Side-chain replacements in a minibinder against an anti-sigma factor antagonist

The surface covered by the binder comprised two helical stretches and neighbouring loops of the anti-sigma factor antagonist from Actinocrispum wychmicini. Against it lay the β-strands of a 93-residue minibinder. All structures were modelled, and all effects on binding were predicted from those models, not measured.

Target sequence: MVSDGEALLLRYRVAPDVDATIVHVTGEIDLSTSTTFADAMTHALAGRTSVVVVDLEDVTFMGSIGLGQLVKAHDRAARSQRFLRIADGTAAAHRAIEVSGLDQVLSVFATVDDAIAG

Starting binder: MVEFEGRRYAPLEMREVSKPDGVEMVAVRADLLDPEDGRPRPVRLFIDIFDRPDLKFGLIMVLDLETREQRSRRYDDLDEVRAFYAAVVEALR

Backbone model:
Amino acid sequence: MVSDGEALLLRYRVAPDVDATIVHVTGEIDLSTSTTFADAMTHALAGRTSVVVVDLEDVTFMGSIGLGQLVKAHDRAARSQRFLRIADGTAAAHRAIEVSGLDQVLSVFATVDDAIAG
Amino acid sequence: MVEFEGRRYAPLEMREVSKPDGVEMVAVRADLLDPEDGRPRPVRLFIDIFDRPDLKFGLIMVLDLETREQRSRRYDDLDEVRAFYAAVVEALR
Repeated sequence: MVSDGEALLLRYRVAPDVDATIVHVTGEIDLSTSTTFADAMTHALAGRTSVVVVDLEDVTFMGSIGLGQLVKAHDRAARSQRFLRIADGTAAAHRAIEVSGLDQVLSVFATVDDAIAG
Repeated sequence: MVEFEGRRYAPLEMREVSKPDGVEMVAVRADLLDPEDGRPRPVRLFIDIFDRPDLKFGLIMVLDLETREQRSRRYDDLDEVRAFYAAVVEALR
């Protein structure tokens, strides 16, 4: 028994929208939470919508492993002719993507509503 | 020039993001110096450092921007990660 109701450092929820699948991610993305984030990407891409939105507005830290996982998810979506769009909330995820220069690879928007509209 | 996992890289630019509590990420724009291919390829090197009382480890990761291959290694001894960081800083001078 590892935990009796302790809060997880990373949580996610997949929600359908009319024309999009949205995965809402909350917490810290780093090596210690990377399996949970990979699961989030897998579940977000398991649907059938042409647009997948990764909502990182409530992410408080985005480390290098998370950036790599976003690139993998982007490439997976592209191979199935889908659009992966990121809502970074102009917060921690935005800074990590900007500093790394991966905004030239990833499609980034300030909010989920903006990402849905494309 | 720095070495990671048997490959040589030429750092070109380094930027960092820090948060409170002793956690940081460093992103390094660099070229992979591949002798077999003969031409440098653009990569991103990342150095993550967790130096908190309850969590100490580092991660070095390389993302090849052309092939999208990713290589990474976890370090439980922060001295190794900090030595790599210092080597990158020196290579940029």

Every replacement was made in the binder, and each mutant was compared with the working design, the best obtained up to that point.

1. M61K altered a strand 5 methionine that rested on target S64 and I65. Recognition of the target was predicted to deteriorate sharply, and the mutant was discarded. No reliable binding pose emerged, plausibly because a charge had been buried against an uncharged helix surface.

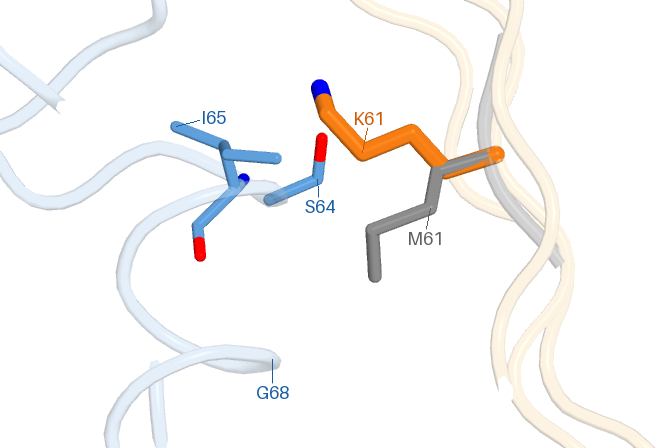
M61K overlaid on the earlier pose near S64, I65 and G68, with the old side chain gray, the new one orange and target residues blue. Throughout, dashed lines are the polar contacts of just the one model drawn; the text counts only contacts that most of the models share.

2. R15L replaced a strand 2 arginine lying against target V99. It rendered the binder far less sticky in the prediction and was dropped. The complex could not be modelled with confidence. Although leucine might seem a natural partner for valine, this position may have needed a polar group.

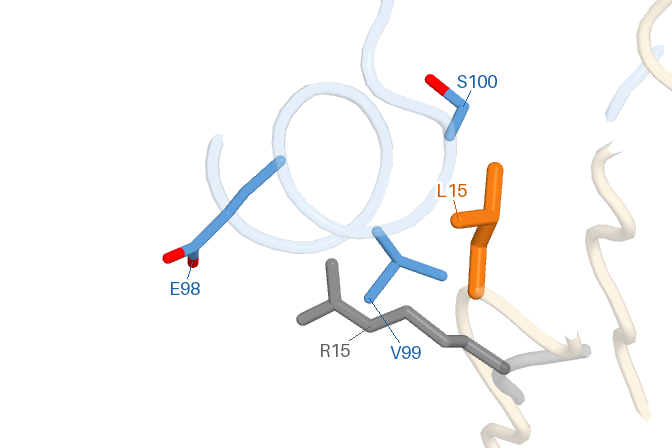
R15L overlaid on the earlier pose near target E98, V99 and S100.

3. E16R and A27E were introduced together. E16, in strand 2, grazed target V99, while A27, in strand 3, sat against target S100. Severe impairment of binding was predicted, and neither was kept. No dependable pose was found. Glutamate may have crowded the space that alanine occupied, but the two effects were not separated.

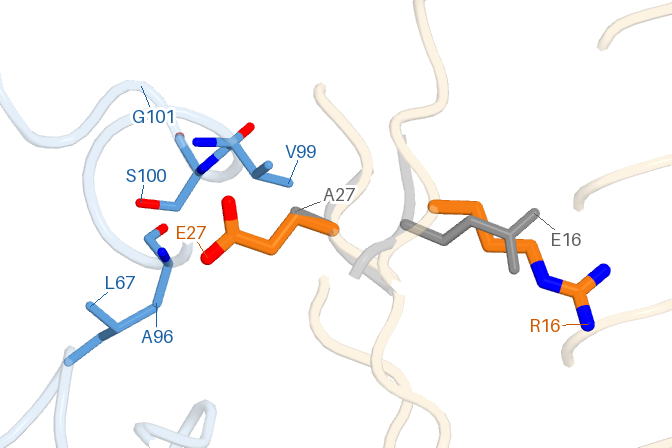
E16R and A27E overlaid on the earlier pose near target A96, V99 and S100.

4. R15W placed tryptophan at the arginine's contact with target V99. The complex was predicted to bind much less tightly, so arginine stayed. Again the pose was uncertain. Two hydrophobic residues of different size had now fared poorly here, suggesting that polarity mattered.

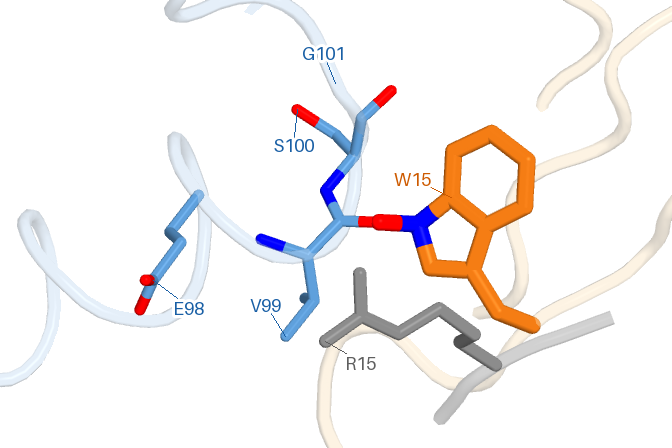
R15W beside target E98, V99, S100 and G101.

5. R68L and Q70R both fell in strand 6. R68 formed a salt bridge with target D75 and touched V105; Q70 hydrogen-bonded to the backbone of target G68 and lay against G68 and K72. The mutant's predicted hold was neither firmer nor looser, and it was not adopted. L68 met target V71 and D75, while R70 kept the backbone bond but left K72. New nonpolar contact may have offset the lost salt bridge.

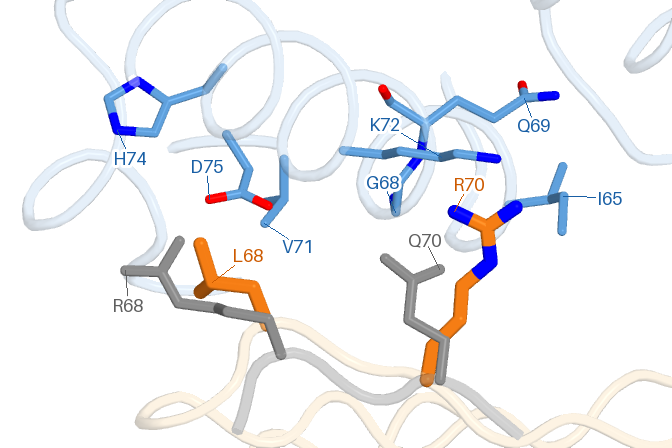
R68L and Q70R near target G68, V71, K72 and D75.

6. Q70K changed only the glutamine that contacted target G68 and K72. Recognition was expected to deteriorate greatly, and the replacement was rejected. No credible pose remained. Repulsion from K72 was an incomplete explanation, since arginine had been tolerated alongside R68L; lysine may have reproduced the backbone hydrogen bond less well.

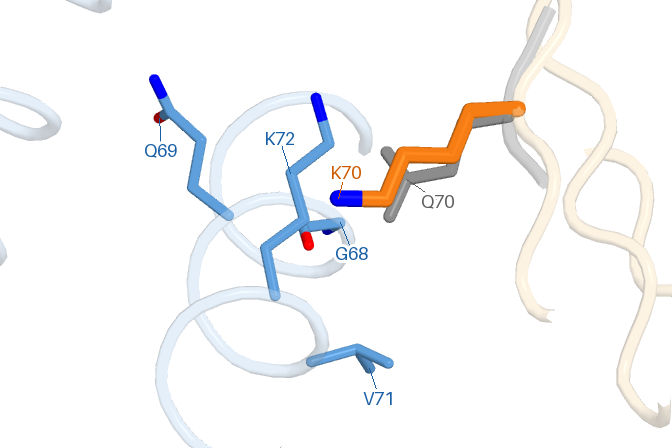
Q70K overlaid on the earlier pose near target G68, V71 and K72.

7. L59V shortened a strand 5 leucine that only brushed target S64 and I65. It left the modelled binder far less sticky and was set aside. The binder could not be placed reliably. Valine perhaps left a gap, although so faint an original contact hardly explained so large an effect.

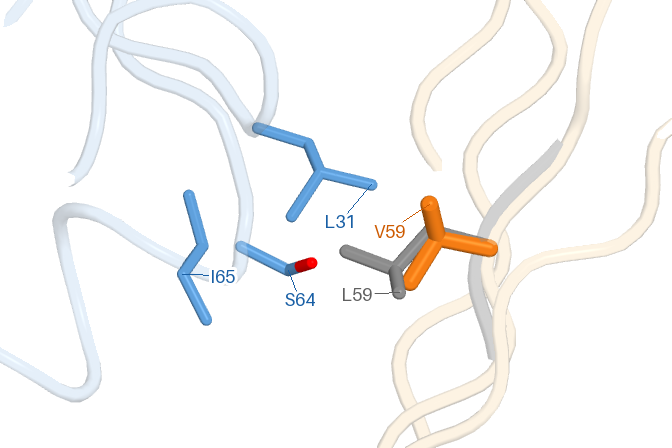
L59V overlaid on the earlier pose near target L31, S64 and I65.

8. L59Y and L63I changed that same leucine and a second in strand 5, which lay against target V71 and L102. A large enhancement of binding was predicted, and this mutant became the working design. Y59 reached target L31 and I65, I63 retained only L102, and binder M61 gained contact with target G68. The aromatic ring probably filled a hydrophobic space, though neither replacement was tested alone.

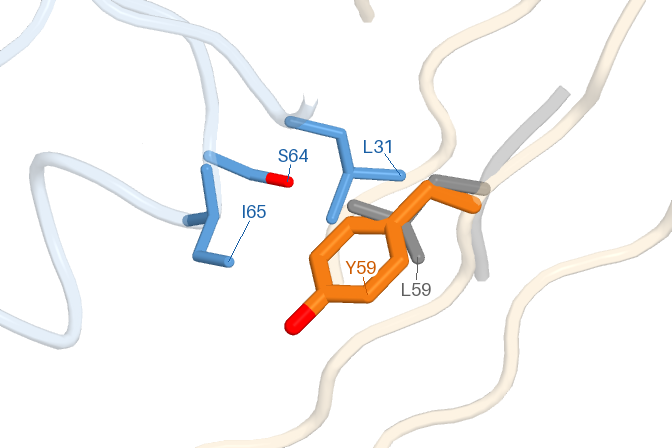
L59Y beside target L31, S64 and I65.

9. V17T put a hydroxyl in place of a methyl on a strand 2 valine, which then touched target A96. The complex was computed to bind less tightly, and valine was retained. T17 contacted target V99 instead, and binder I63 lost target L102. A polar group probably suited this nonpolar patch less well.

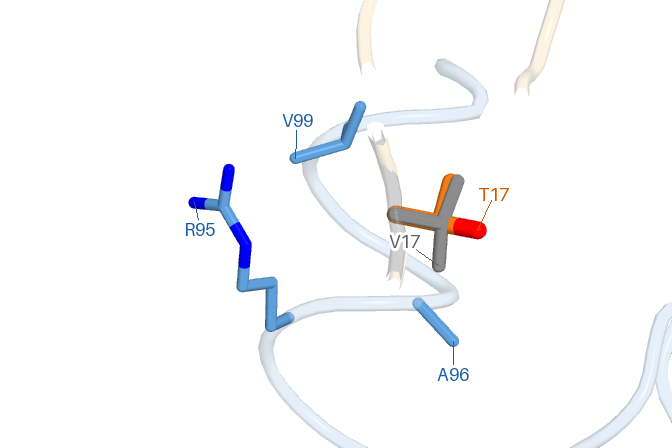
V17T near target R95, A96 and V99.

10. K19R exchanged a strand 2 lysine that had no persistent target contact. The predicted hold was firmer, and the replacement was carried forward. R19 settled against target F61, suggesting that it covered the aromatic ring better than lysine had.

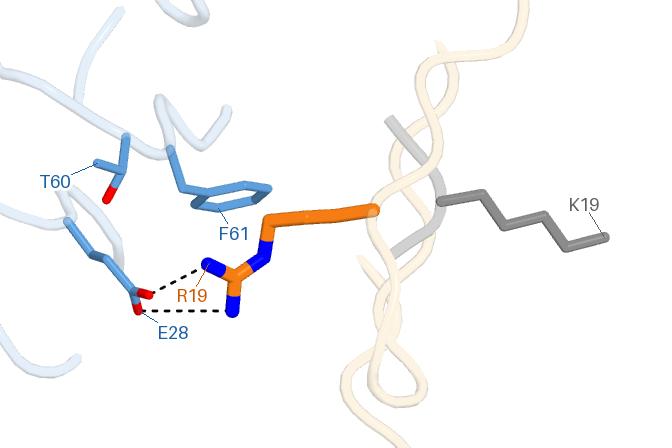
K19R near target E28, T60 and F61.

11. F50K replaced a strand 4 phenylalanine lying against target D30 and F61. Recognition was predicted to improve, and K50 joined the working design. It formed salt bridges with target E28 and D30. Elsewhere, binder R52 paired with E28, R19 hydrogen-bonded to the backbone of target T60, and L55 touched target S32. A cation apparently suited this acidic loop better than a ring.

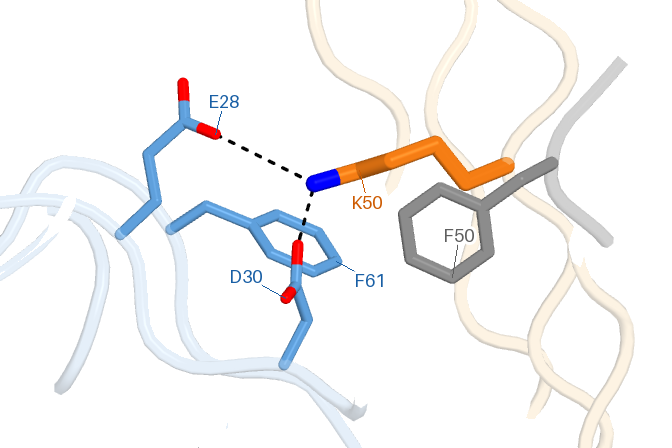
F50K near target E28, D30 and F61.

12. D48K and Q70T altered two hydrogen-bonding residues. D48, in strand 4, bonded to both the backbone and side chain of target S64, while Q70 contacted target G68 and K72. The pair made the binder much less sticky in the prediction and was discarded. No trustworthy pose resulted. Lysine could not accept hydrogen bonds as aspartate did, and threonine was probably too short to reach G68; either might have been responsible.

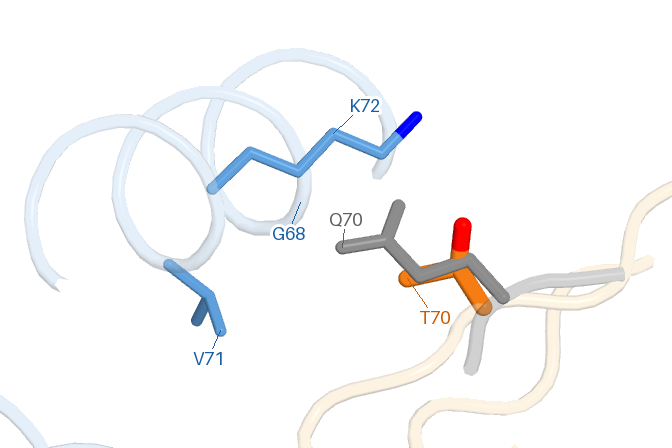
Q70T near target G68, V71 and K72.

13. R19E reversed the charge of the arginine that contacted target F61 and the T60 backbone. Essentially no net effect on binding was predicted, so arginine remained. E19 lost the hydrogen bond but still lay on F61, implying that covering the ring mattered more than charge.

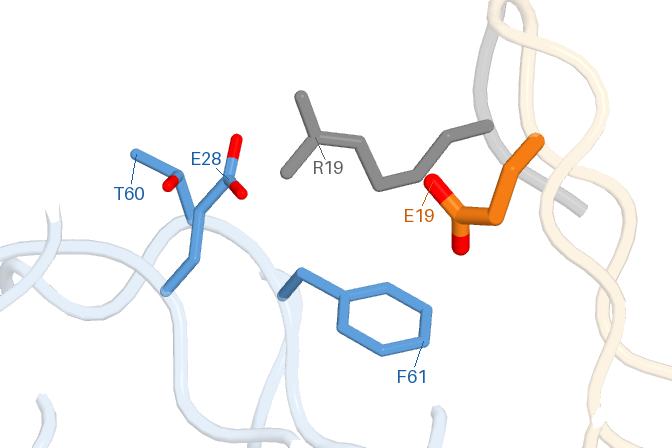
R19E near target E28, T60 and F61.

14. K56T changed a strand 5 lysine without lasting target contact. The complex was expected to bind about as tightly as before, and the working design stood. Threonine likewise made no regular contact, consistent with a position outside the interface.

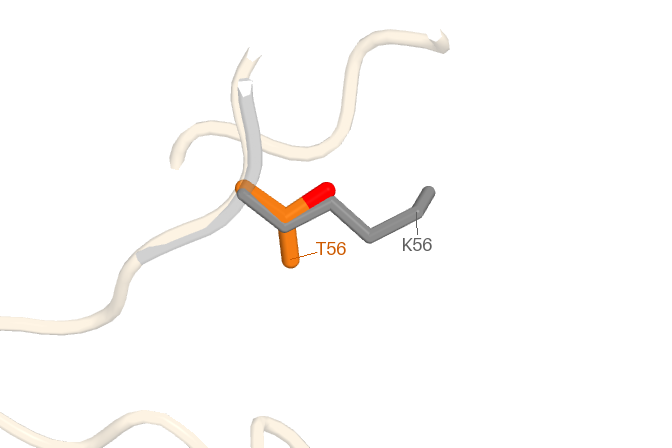
K56T, with no target residue close enough to be drawn.

15. R19H and F57I combined a change at the T60 and F61 contact with one in strand 5, where F57 lay on target D30 and L31. The modelled hold was about equal, and neither was adopted. H19 kept F61 without the hydrogen bond, and I57 kept both partners. Binder K50 gained target F61, while L55 lost target S32. Preserving the main packing apparently sufficed.

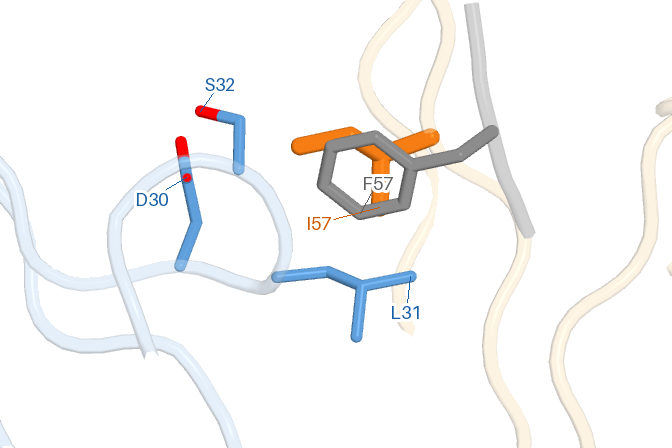
F57I near target D30, L31 and S32.

16. R15N shortened the arginine lying against target V99 and removed its charge. Recognition was predicted to continue largely unaltered, and arginine was kept. N15 still touched V99. Set beside leucine and tryptophan, which were tested in the starting design, this suggested a need for polarity more than for charge.

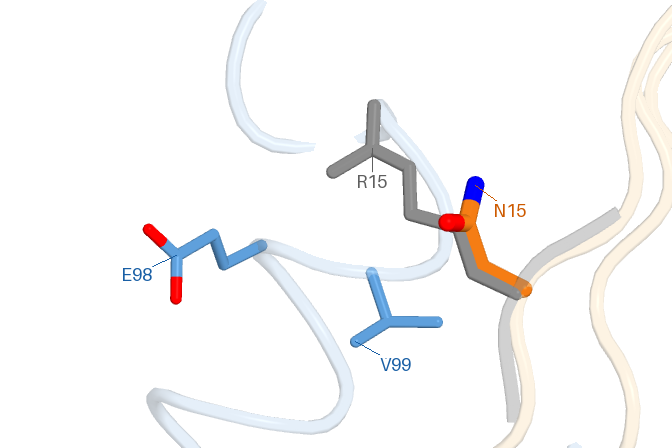
R15N beside target E98 and V99.

The best design overall was that of mutant 11, carrying K19R, F50K, L59Y and L63I. Its interface was modelled with confidence, and its predicted binding far exceeded that of the starting design.

Final binder: MVEFEGRRYAPLEMREVSRPDGVEMVAVRADLLDPEDGRPRPVRLFIDIKDRPDLKFGYIMVIDLETREQRSRRYDDLDEVRAFYAAVVEALR

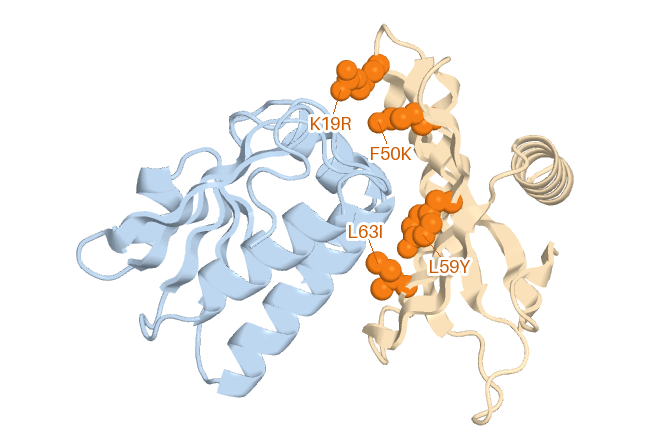
The final complex, with the target pale blue, the binder pale orange and side chains differing from the start as orange spheres.

The predictions favored a largely nonpolar centre, with binder M61 against target S64 and G68, Y59 (gained together with I63) against L31 and I65, and V17 near V99. Binder M25 and F46 also covered target L67, and R44 bonded to the S100 backbone, but these were never varied. Hydrogen bonds from binder D48 to target S64 and from Q70 to the G68 backbone appeared worth preserving.

At the edges, the predictions favored lysine at binder position 50 facing target E28 and D30, a side chain at 19 that covered target F61, and a polar residue at 15. Positions 56, 57 and 68 tolerated the replacements tried. The changes to avoid were lysine at 61 or 70, leucine or tryptophan at 15, valine at 59, threonine at 17, and the pairs E16R with A27E and D48K with Q70T.